User: A phenylalanine sits in a loop of KdsC, the 3-deoxy-D-manno-octulosonate 8-phosphate phosphatase of Gammaproteobacteria, and a 76-residue minibinder is modelled against it.

The target is: MSTDELSHRLAAVQLAAFDIDGVFTDGRFYLSDAGVESKAFCTLDGYGIRRALDAGIAVAVISGRQSRAVEIRMAELGVQHVYLGCKDKVAVFETLLAQLKLQASQCAYTGDDVPDLPLLRRAGIAIAVANAHPQVVAECDFVTQWRGGYGAVRDVCDRLLAARDQPAPA

The starting binder is: VEESKEEFEEDLEARFEFIRKVKELLKLARRPALGEDFRELLEKMRELYMENYGPEMAEIKVEYFKEDVKEYKRRQ

Computed backbone of the complex, before any changes:
């Protein structure tokens, strides 16, 4: 795939879908003796998500892990498509595409680890975060400049928006 | 400061090239007749991540690369 082709495909994205752990976060979370989980989110990502939503890009999060912290953060950002505790992320993704009347070619998915590979292979644009497993990087269309939890999601949003600002080919 | 078309294209090319280099190193490490120094491949992976992401990331990804190759060889 050429960089011109990648630029064109980025400009066509209407749905940006993300994993949470290792993507919005650095892959770490804190678990108390009482089983209370907490996570650290990046404020750069929040701004990126708001800009993407304001530009009309739908945003979804698809995670295999239940988390109240994620529910709170996504609600705060205005993300309407929040799927947690997923056993089959690909099935959730296909249902979401049908709901939004989108093709996979109009979706970017960002992941960090081997369990993300089935969904990365189904998305029109597969994106690895900087901290991703090398096997995941090898199957993606591009890699973020910043790590998960340190601006990776912001980088994705910035690149999607920048692609929309590029002149159309003659 | 807005990004020029040239800057945007150069950025995408750099990200794409990084992926090509990771693919090549994985492919070389997985060959059945790996007669080349596996340590040399590890060092090339380290250098690639060092150049792009710094020393902490380089060490983490070298360990992932080692584990990936071990798992692949175990399956053969």
């Amino acid at each position: 795939m050429s960089t011109d082709e990648l630029s064109h495909r980025l400009a066509a994205v209407q749905l940006a879908a993300f994993d949470i752990d290792g993507v919005f976060t650095d892959g770490r979370f804190y678990l108390s003796d009482a089983g209370v989980e907490s996570k650290a989110f990046c404020t750069l990502d929040g701004y990126g998500i708001r800009r993407a939503l304001d530009a009309g890009i739908a945003v979804a999060v698809i995670s295999g892990r239940q988390s109240r912290a994620v529910e709170i953060r996504m609600a705060e950002l205005g993300v309407q498509h929040v799927y947690l505790g997923c056993k089959d992320k690909v099935a959730v993704f296909e249902t979401l595409l049908a709901q939004l009347k989108l093709q996979a070619s109009q979706c970017a998915y960002t992941g960090d680890d081997v369990p993300d590979l089935p969904l990365l292979r189904r998305a029109g644009i597969a994106i690895a975060v900087a901290n991703a497993h090398p096997q995941v990087v090898a199957e993606c269309d591009f890699v973020t400049q910043w790590r998960g939890g340190y601006g990776a999601v912001r980088d994705v949003c910035d690149r999607l928006l920048a692609a929309r600002d590029q002149p159309a080919p003659a | 400061v807005e990004e020029s078309k040239e800057e945007f294209e150069e950025d995408l090319e750099a990200r794409f090239e990084f992926i090509r280099k990771v693919k090549e190193l994985l492919k070389l490490a997985r060959r059945p007749a790996l007669g080349e120094d596996f340590r040399e491949l590890l060092e090339k992976m380290r250098e690639l991540y060092m150049e792009n992401y710094g020393p902490e990331m380089a060490e983490i990804k070298v360990e992932y690369f080692k584990e990936d190759v071990k798992e692949y060889k175990r399956r053969q």

What surrounds that residue?

Model: The target's Phe142 lies near its Leu10, Asp155 and Arg159, all met by the binder's first helix. The binder's third helix covers the target loop from Asn131 to His133. Every structure and outcome here is a computed prediction, not an observation.

Each candidate is compared with the template, the best design so far. Mutated residues are the binder's, and the partners they touch are the target's.

User: What does D68A do? Asp68 rests against His133.

Model: Computed binding holds level, so the template stays. Alanine only grazes His133 and Gln135, suggesting that the aspartate contributes little here.

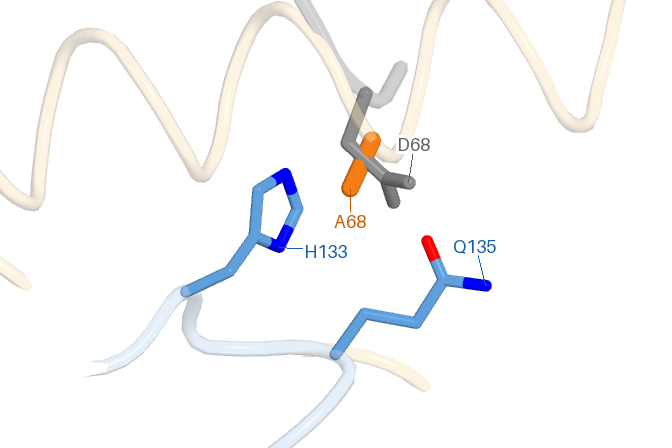
D68A beside the target's His133 and Gln135, with the old side chain gray, the new one orange and target residues blue. Each close-up shows one of several predicted models, with close polar atoms joined by dashes; some don't hold up in repeat predictions, and the text doesn't count them.

User: And K61Q? Lys61 hydrogen-bonds to the Asn131 backbone and lies against Asn131 and Pro134.

Model: This candidate ranks far higher and becomes the template. Gln61 bonds to the backbone of both Asn131 and Ala132, while the binder's Leu26 reaches Pro134 and its Asp68 bonds to Gln135. Removing a long, charged side chain may let the binder settle against this loop.

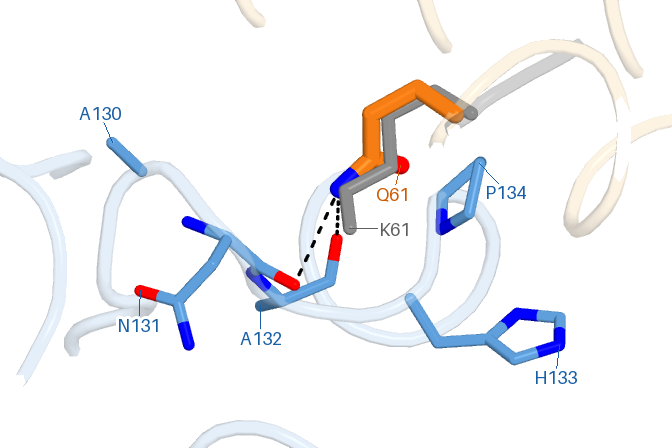
K61Q with the target's Asn131, Ala132 and Pro134.

User: Val22 touches Pro134 and Val137, and Asp68 now bonds to Gln135. What about V22W/D68Q?

Model: The modelled interface deteriorates sharply, leaving no reliable placement. Tryptophan may be too bulky for valine's niche, though the two mutations cannot be separated.

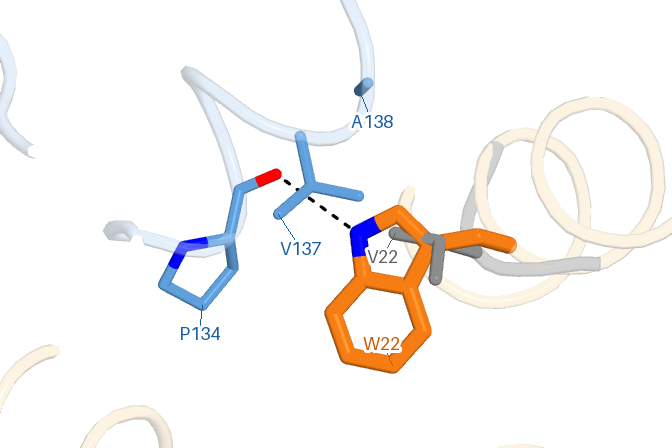
V22W with the target's Pro134, Val137 and Ala138.

User: How does R15K/Q61E fare? Arg15 forms a salt bridge with Asp155, bonds to the Val143 backbone and lies against Phe142 and the like-charged Arg159. Gln61 has its backbone bonds.

Model: The binder is much less likely to bind, by the model, and its position is uncertain. Lysine lacks arginine's broad hydrogen-bonding head, and glutamate cannot donate to backbone carbonyls. Either could be responsible.

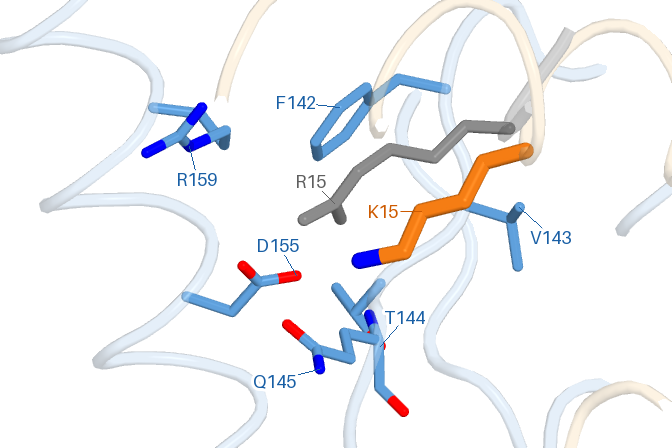
R15K, overlaid on the template's pose, with the target's Phe142, Val143 and Asp155.

User: Met45, in the second helix, only brushes Pro134. What happens with M45S?

Model: Computed binding goes down steeply, and no dependable pose emerges. So faint a contact cannot explain that. Methionine may instead support the binder's own core.

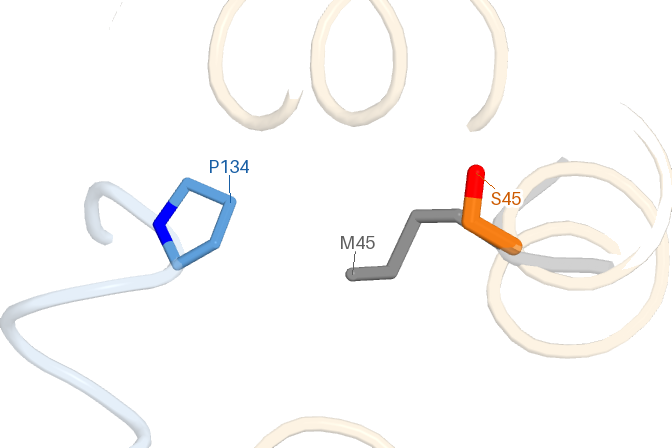
M45S, overlaid on the template's pose, near the target's Pro134.

User: And F65N? Phe65, in the third helix, also has little contact with Pro134.

Model: It ranks far lower, with no convincing docking. Target contacts again say little, but a small polar residue could weaken the packing between the binder's helices.

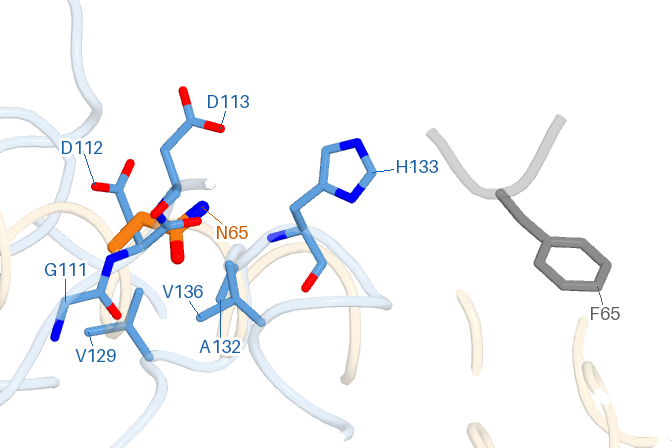
F65N, overlaid on the template's pose, with the target's Asp112, Ala132 and His133.

User: Glu9 sits near the like-charged Asp4, and Phe16 touches Met1 and Thr3. What of E9R/F16L?

Model: The modelled interface improves, and this becomes the template. Arg9 forms a salt bridge with Asp4 and rests on Thr3, while Leu16 meets Leu6. The binder's Glu13 also gains a bond to Thr3. Turning repulsion into attraction plausibly helps, though the leucine may share the credit.

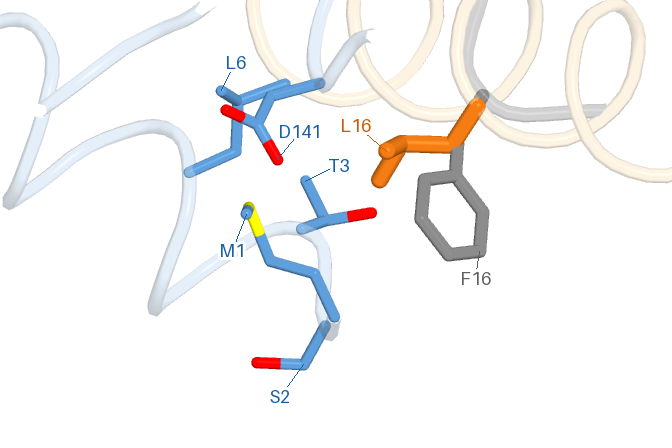
F16L with the target's Met1, Thr3 and Leu6.

User: What about L12P/M57L? Leu12 nestles among Thr3, Leu6, Ser7, Leu10 and Phe142, and Met57 lies on Ala130, Asn131 and Arg147.

Model: Binding becomes far less likely, by the model, which cannot place the binder with confidence. Proline probably disrupts the first helix, although Leu57 may add to the loss.

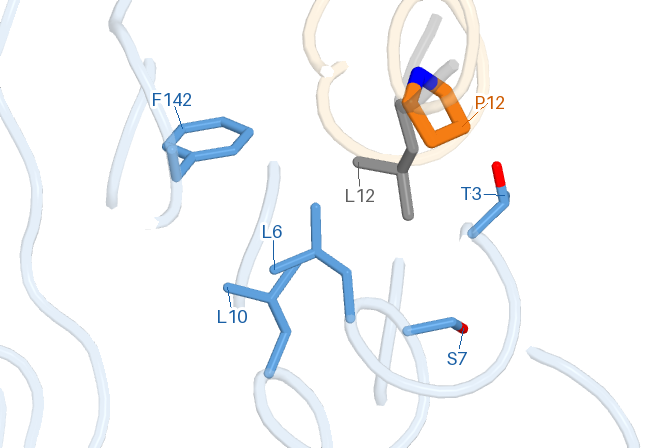
L12P, overlaid on the template's pose, with the target's Leu6, Leu10 and Phe142.

User: Suppose that mutation of Met57 comes as M57L/Y64L. Tyr64 covers His133 and Pro134.

Model: The candidate ranks much lower. The binder shifts, neither leucine keeps a stable contact, and its Arg9 loses the bridge to Asp4. Altering both residues may loosen the third helix's hold.

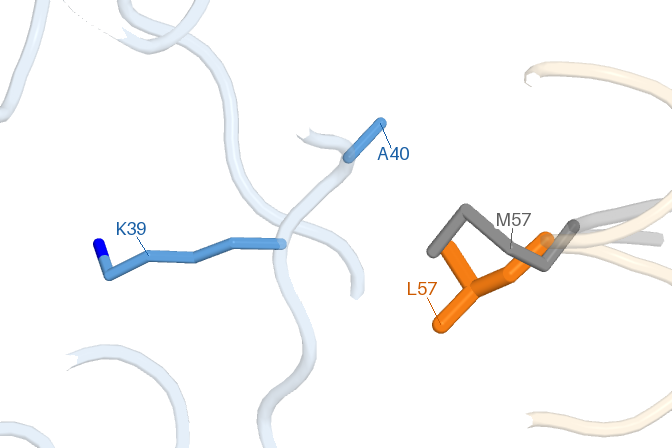
M57L, with the template laid onto the candidate's pose, near the target's Lys39 and Ala40.

User: What does L12Q do to Leu12's patch around Leu6, Leu10 and Phe142?

Model: Computed binding goes down. Glutamine bonds to Thr3 and Ser7 and still touches Leu6 and Phe142, but loses Leu10. The new bonds apparently do not repay putting an amide on a largely hydrophobic surface.

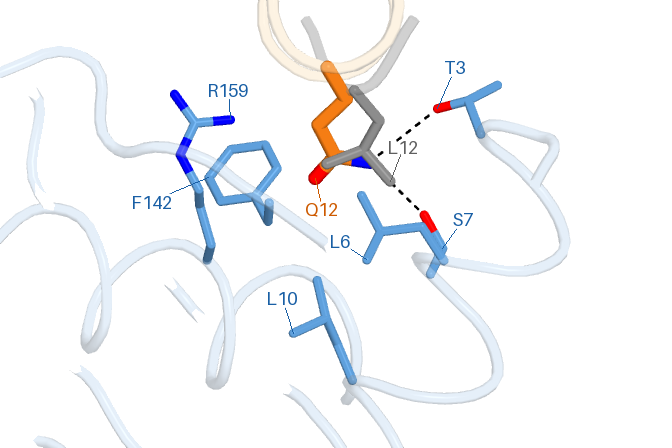
L12Q with the target's Thr3, Ser7, Leu10 and Phe142.

User: Ile19 spans Asp141, Phe142 and Val143, and Lys23 touches Ala138. How about I19V/K23R?

Model: The modelled interface deteriorates. Arg23 adds backbone bonds to Ala138 and Cys140, but Val19 keeps only Phe142, and the binder's Arg15 loses its bond to Val143. Thinner packing may outweigh the added bonds, though neither mutation is isolated.

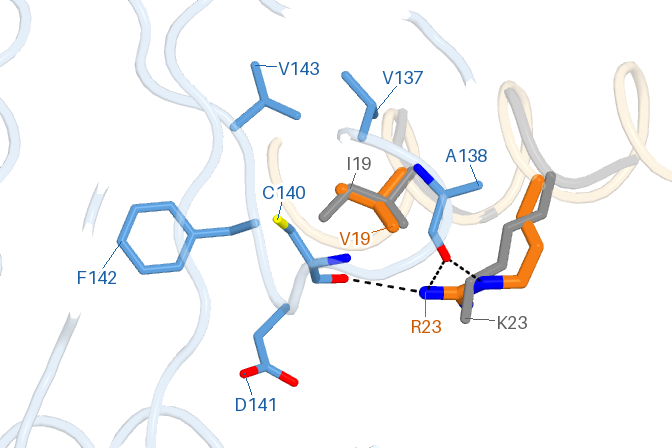
I19V/K23R with the target's Ala138, Cys140 and Phe142.

User: And M57L alone, where methionine meets Ala130, Asn131 and Arg147?

Model: It ranks lower. Leucine keeps those partners, but the binder's Gln61 loses its bond to Asn131 and its Asp68 the one to His133. A branched side chain may seat the helix less well than flexible methionine. This mutation therefore probably contributes to both earlier losses that include it.

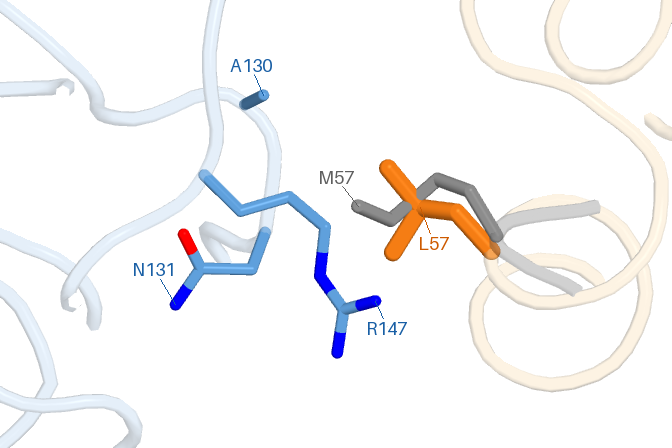
M57L with the target's Ala130, Asn131 and Arg147.

User: What about R15N/Y64L, with Arg15 bridging to Asp155 and Tyr64 on His133 and Pro134?

Model: By the model, this candidate is less likely to bind. Asn15 keeps Phe142 and the Val143 backbone bond but has no salt bridge, while Leu64 retains tyrosine's partners. The missing charge is a plausible cause, as is the missing ring.

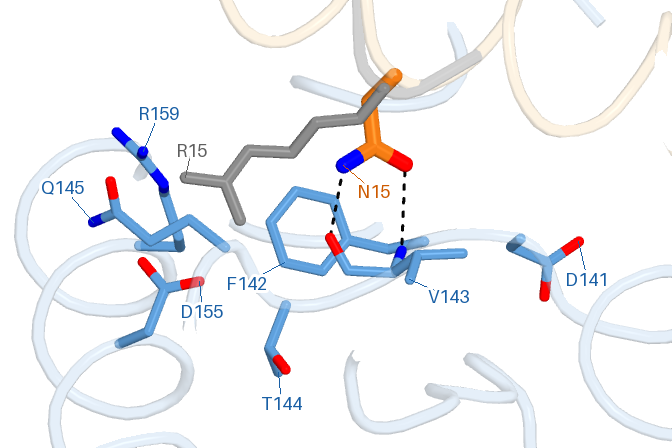
R15N with the target's Phe142, Val143 and Asp155.

User: Glu3 pairs with Arg159, and Gln61 bonds to Asn131 and Ala132. What does E3M/Q61G give?

Model: The ranking barely moves, and the template stays. Met3 leans on Arg159, and Gly61 just skims Pro134. Unless the mutations offset each other, those polar contacts are dispensable, which hints that K61Q helps mainly by removing lysine.

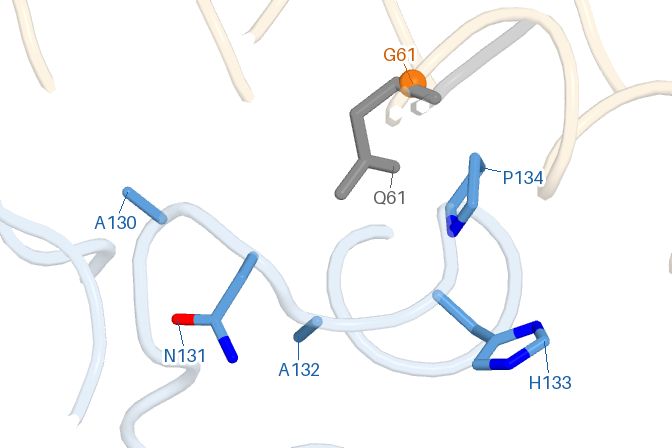
Q61G with the target's Asn131, Ala132 and Pro134.

User: And R15L/Y64N, at the same Asp155 bridge and the same contact with His133 and Pro134?

Model: Computed binding falls a long way, with no trustworthy pose. Leucine can make neither of arginine's polar links, and asparagine offers little surface to the proline. Their shares of the loss are unknown.

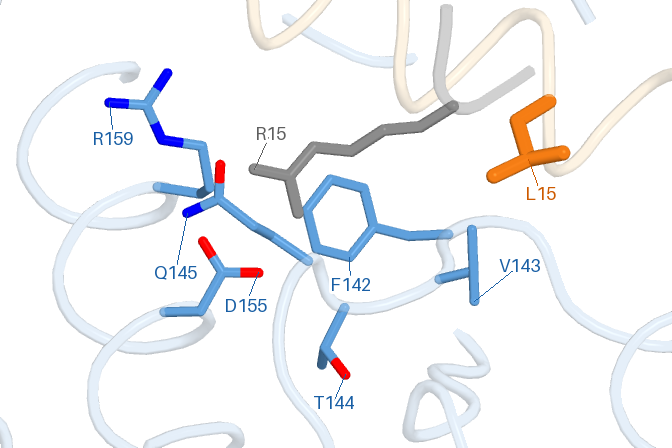
R15L, overlaid on the template's pose, with the target's Phe142, Val143 and Asp155.

User: Glu13 hydrogen-bonds to Thr3. What about E13D?

Model: The modelled interface is about as good, so the template stands. Aspartate keeps the bond, so either length of acid seems to serve.

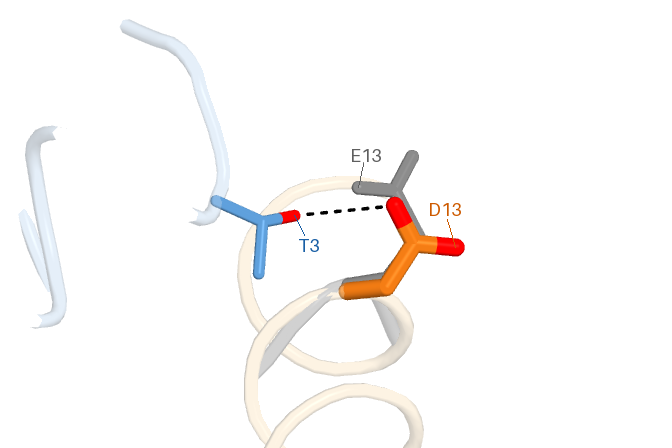
E13D beside the target's Thr3.

User: Which design is best overall?

Model: The one carrying E9R/F16L/K61Q, which ranks far above the start and has a confidently predicted interface.

Its sequence is: VEESKEEFREDLEARLEFIRKVKELLKLARRPALGEDFRELLEKMRELYMENYGPEMAEIQVEYFKEDVKEYKRRQ

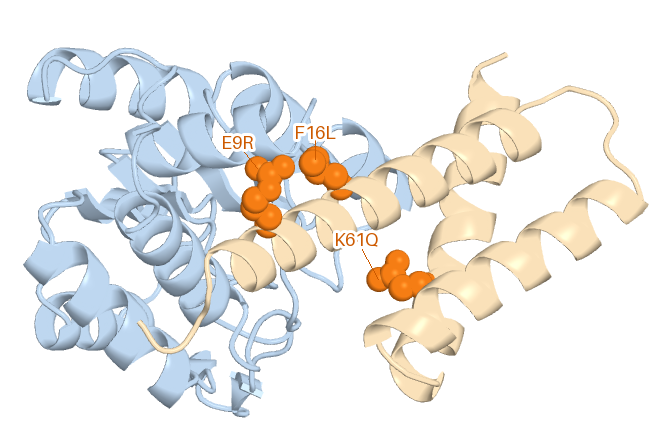
The final complex, with the target pale blue, the binder pale orange and side chains that differ from the start as orange spheres.

User: So what does this target want from a binder?

Model: The predictions favor hydrophobic packing around the target's Phe142, supplied by the binder's Leu12 and probably Ile19. They also favor complementary charges, with the binder's Arg15 facing Asp155 and its Arg9 facing Asp4, although both are only changed alongside other residues.

Along the target's Asn131 loop, the model prefers methionine to leucine at binder position 57 and glutamine to lysine at 61. Tyr64 seems worth keeping, while 13 accepts either acid and 68 tolerates alanine in the starting design.

The predictions argue against glutamine or proline at 12, perhaps against bulk at 22, and against small polar replacements for the binder's Met45 and Phe65, which appear to matter despite hardly touching the target.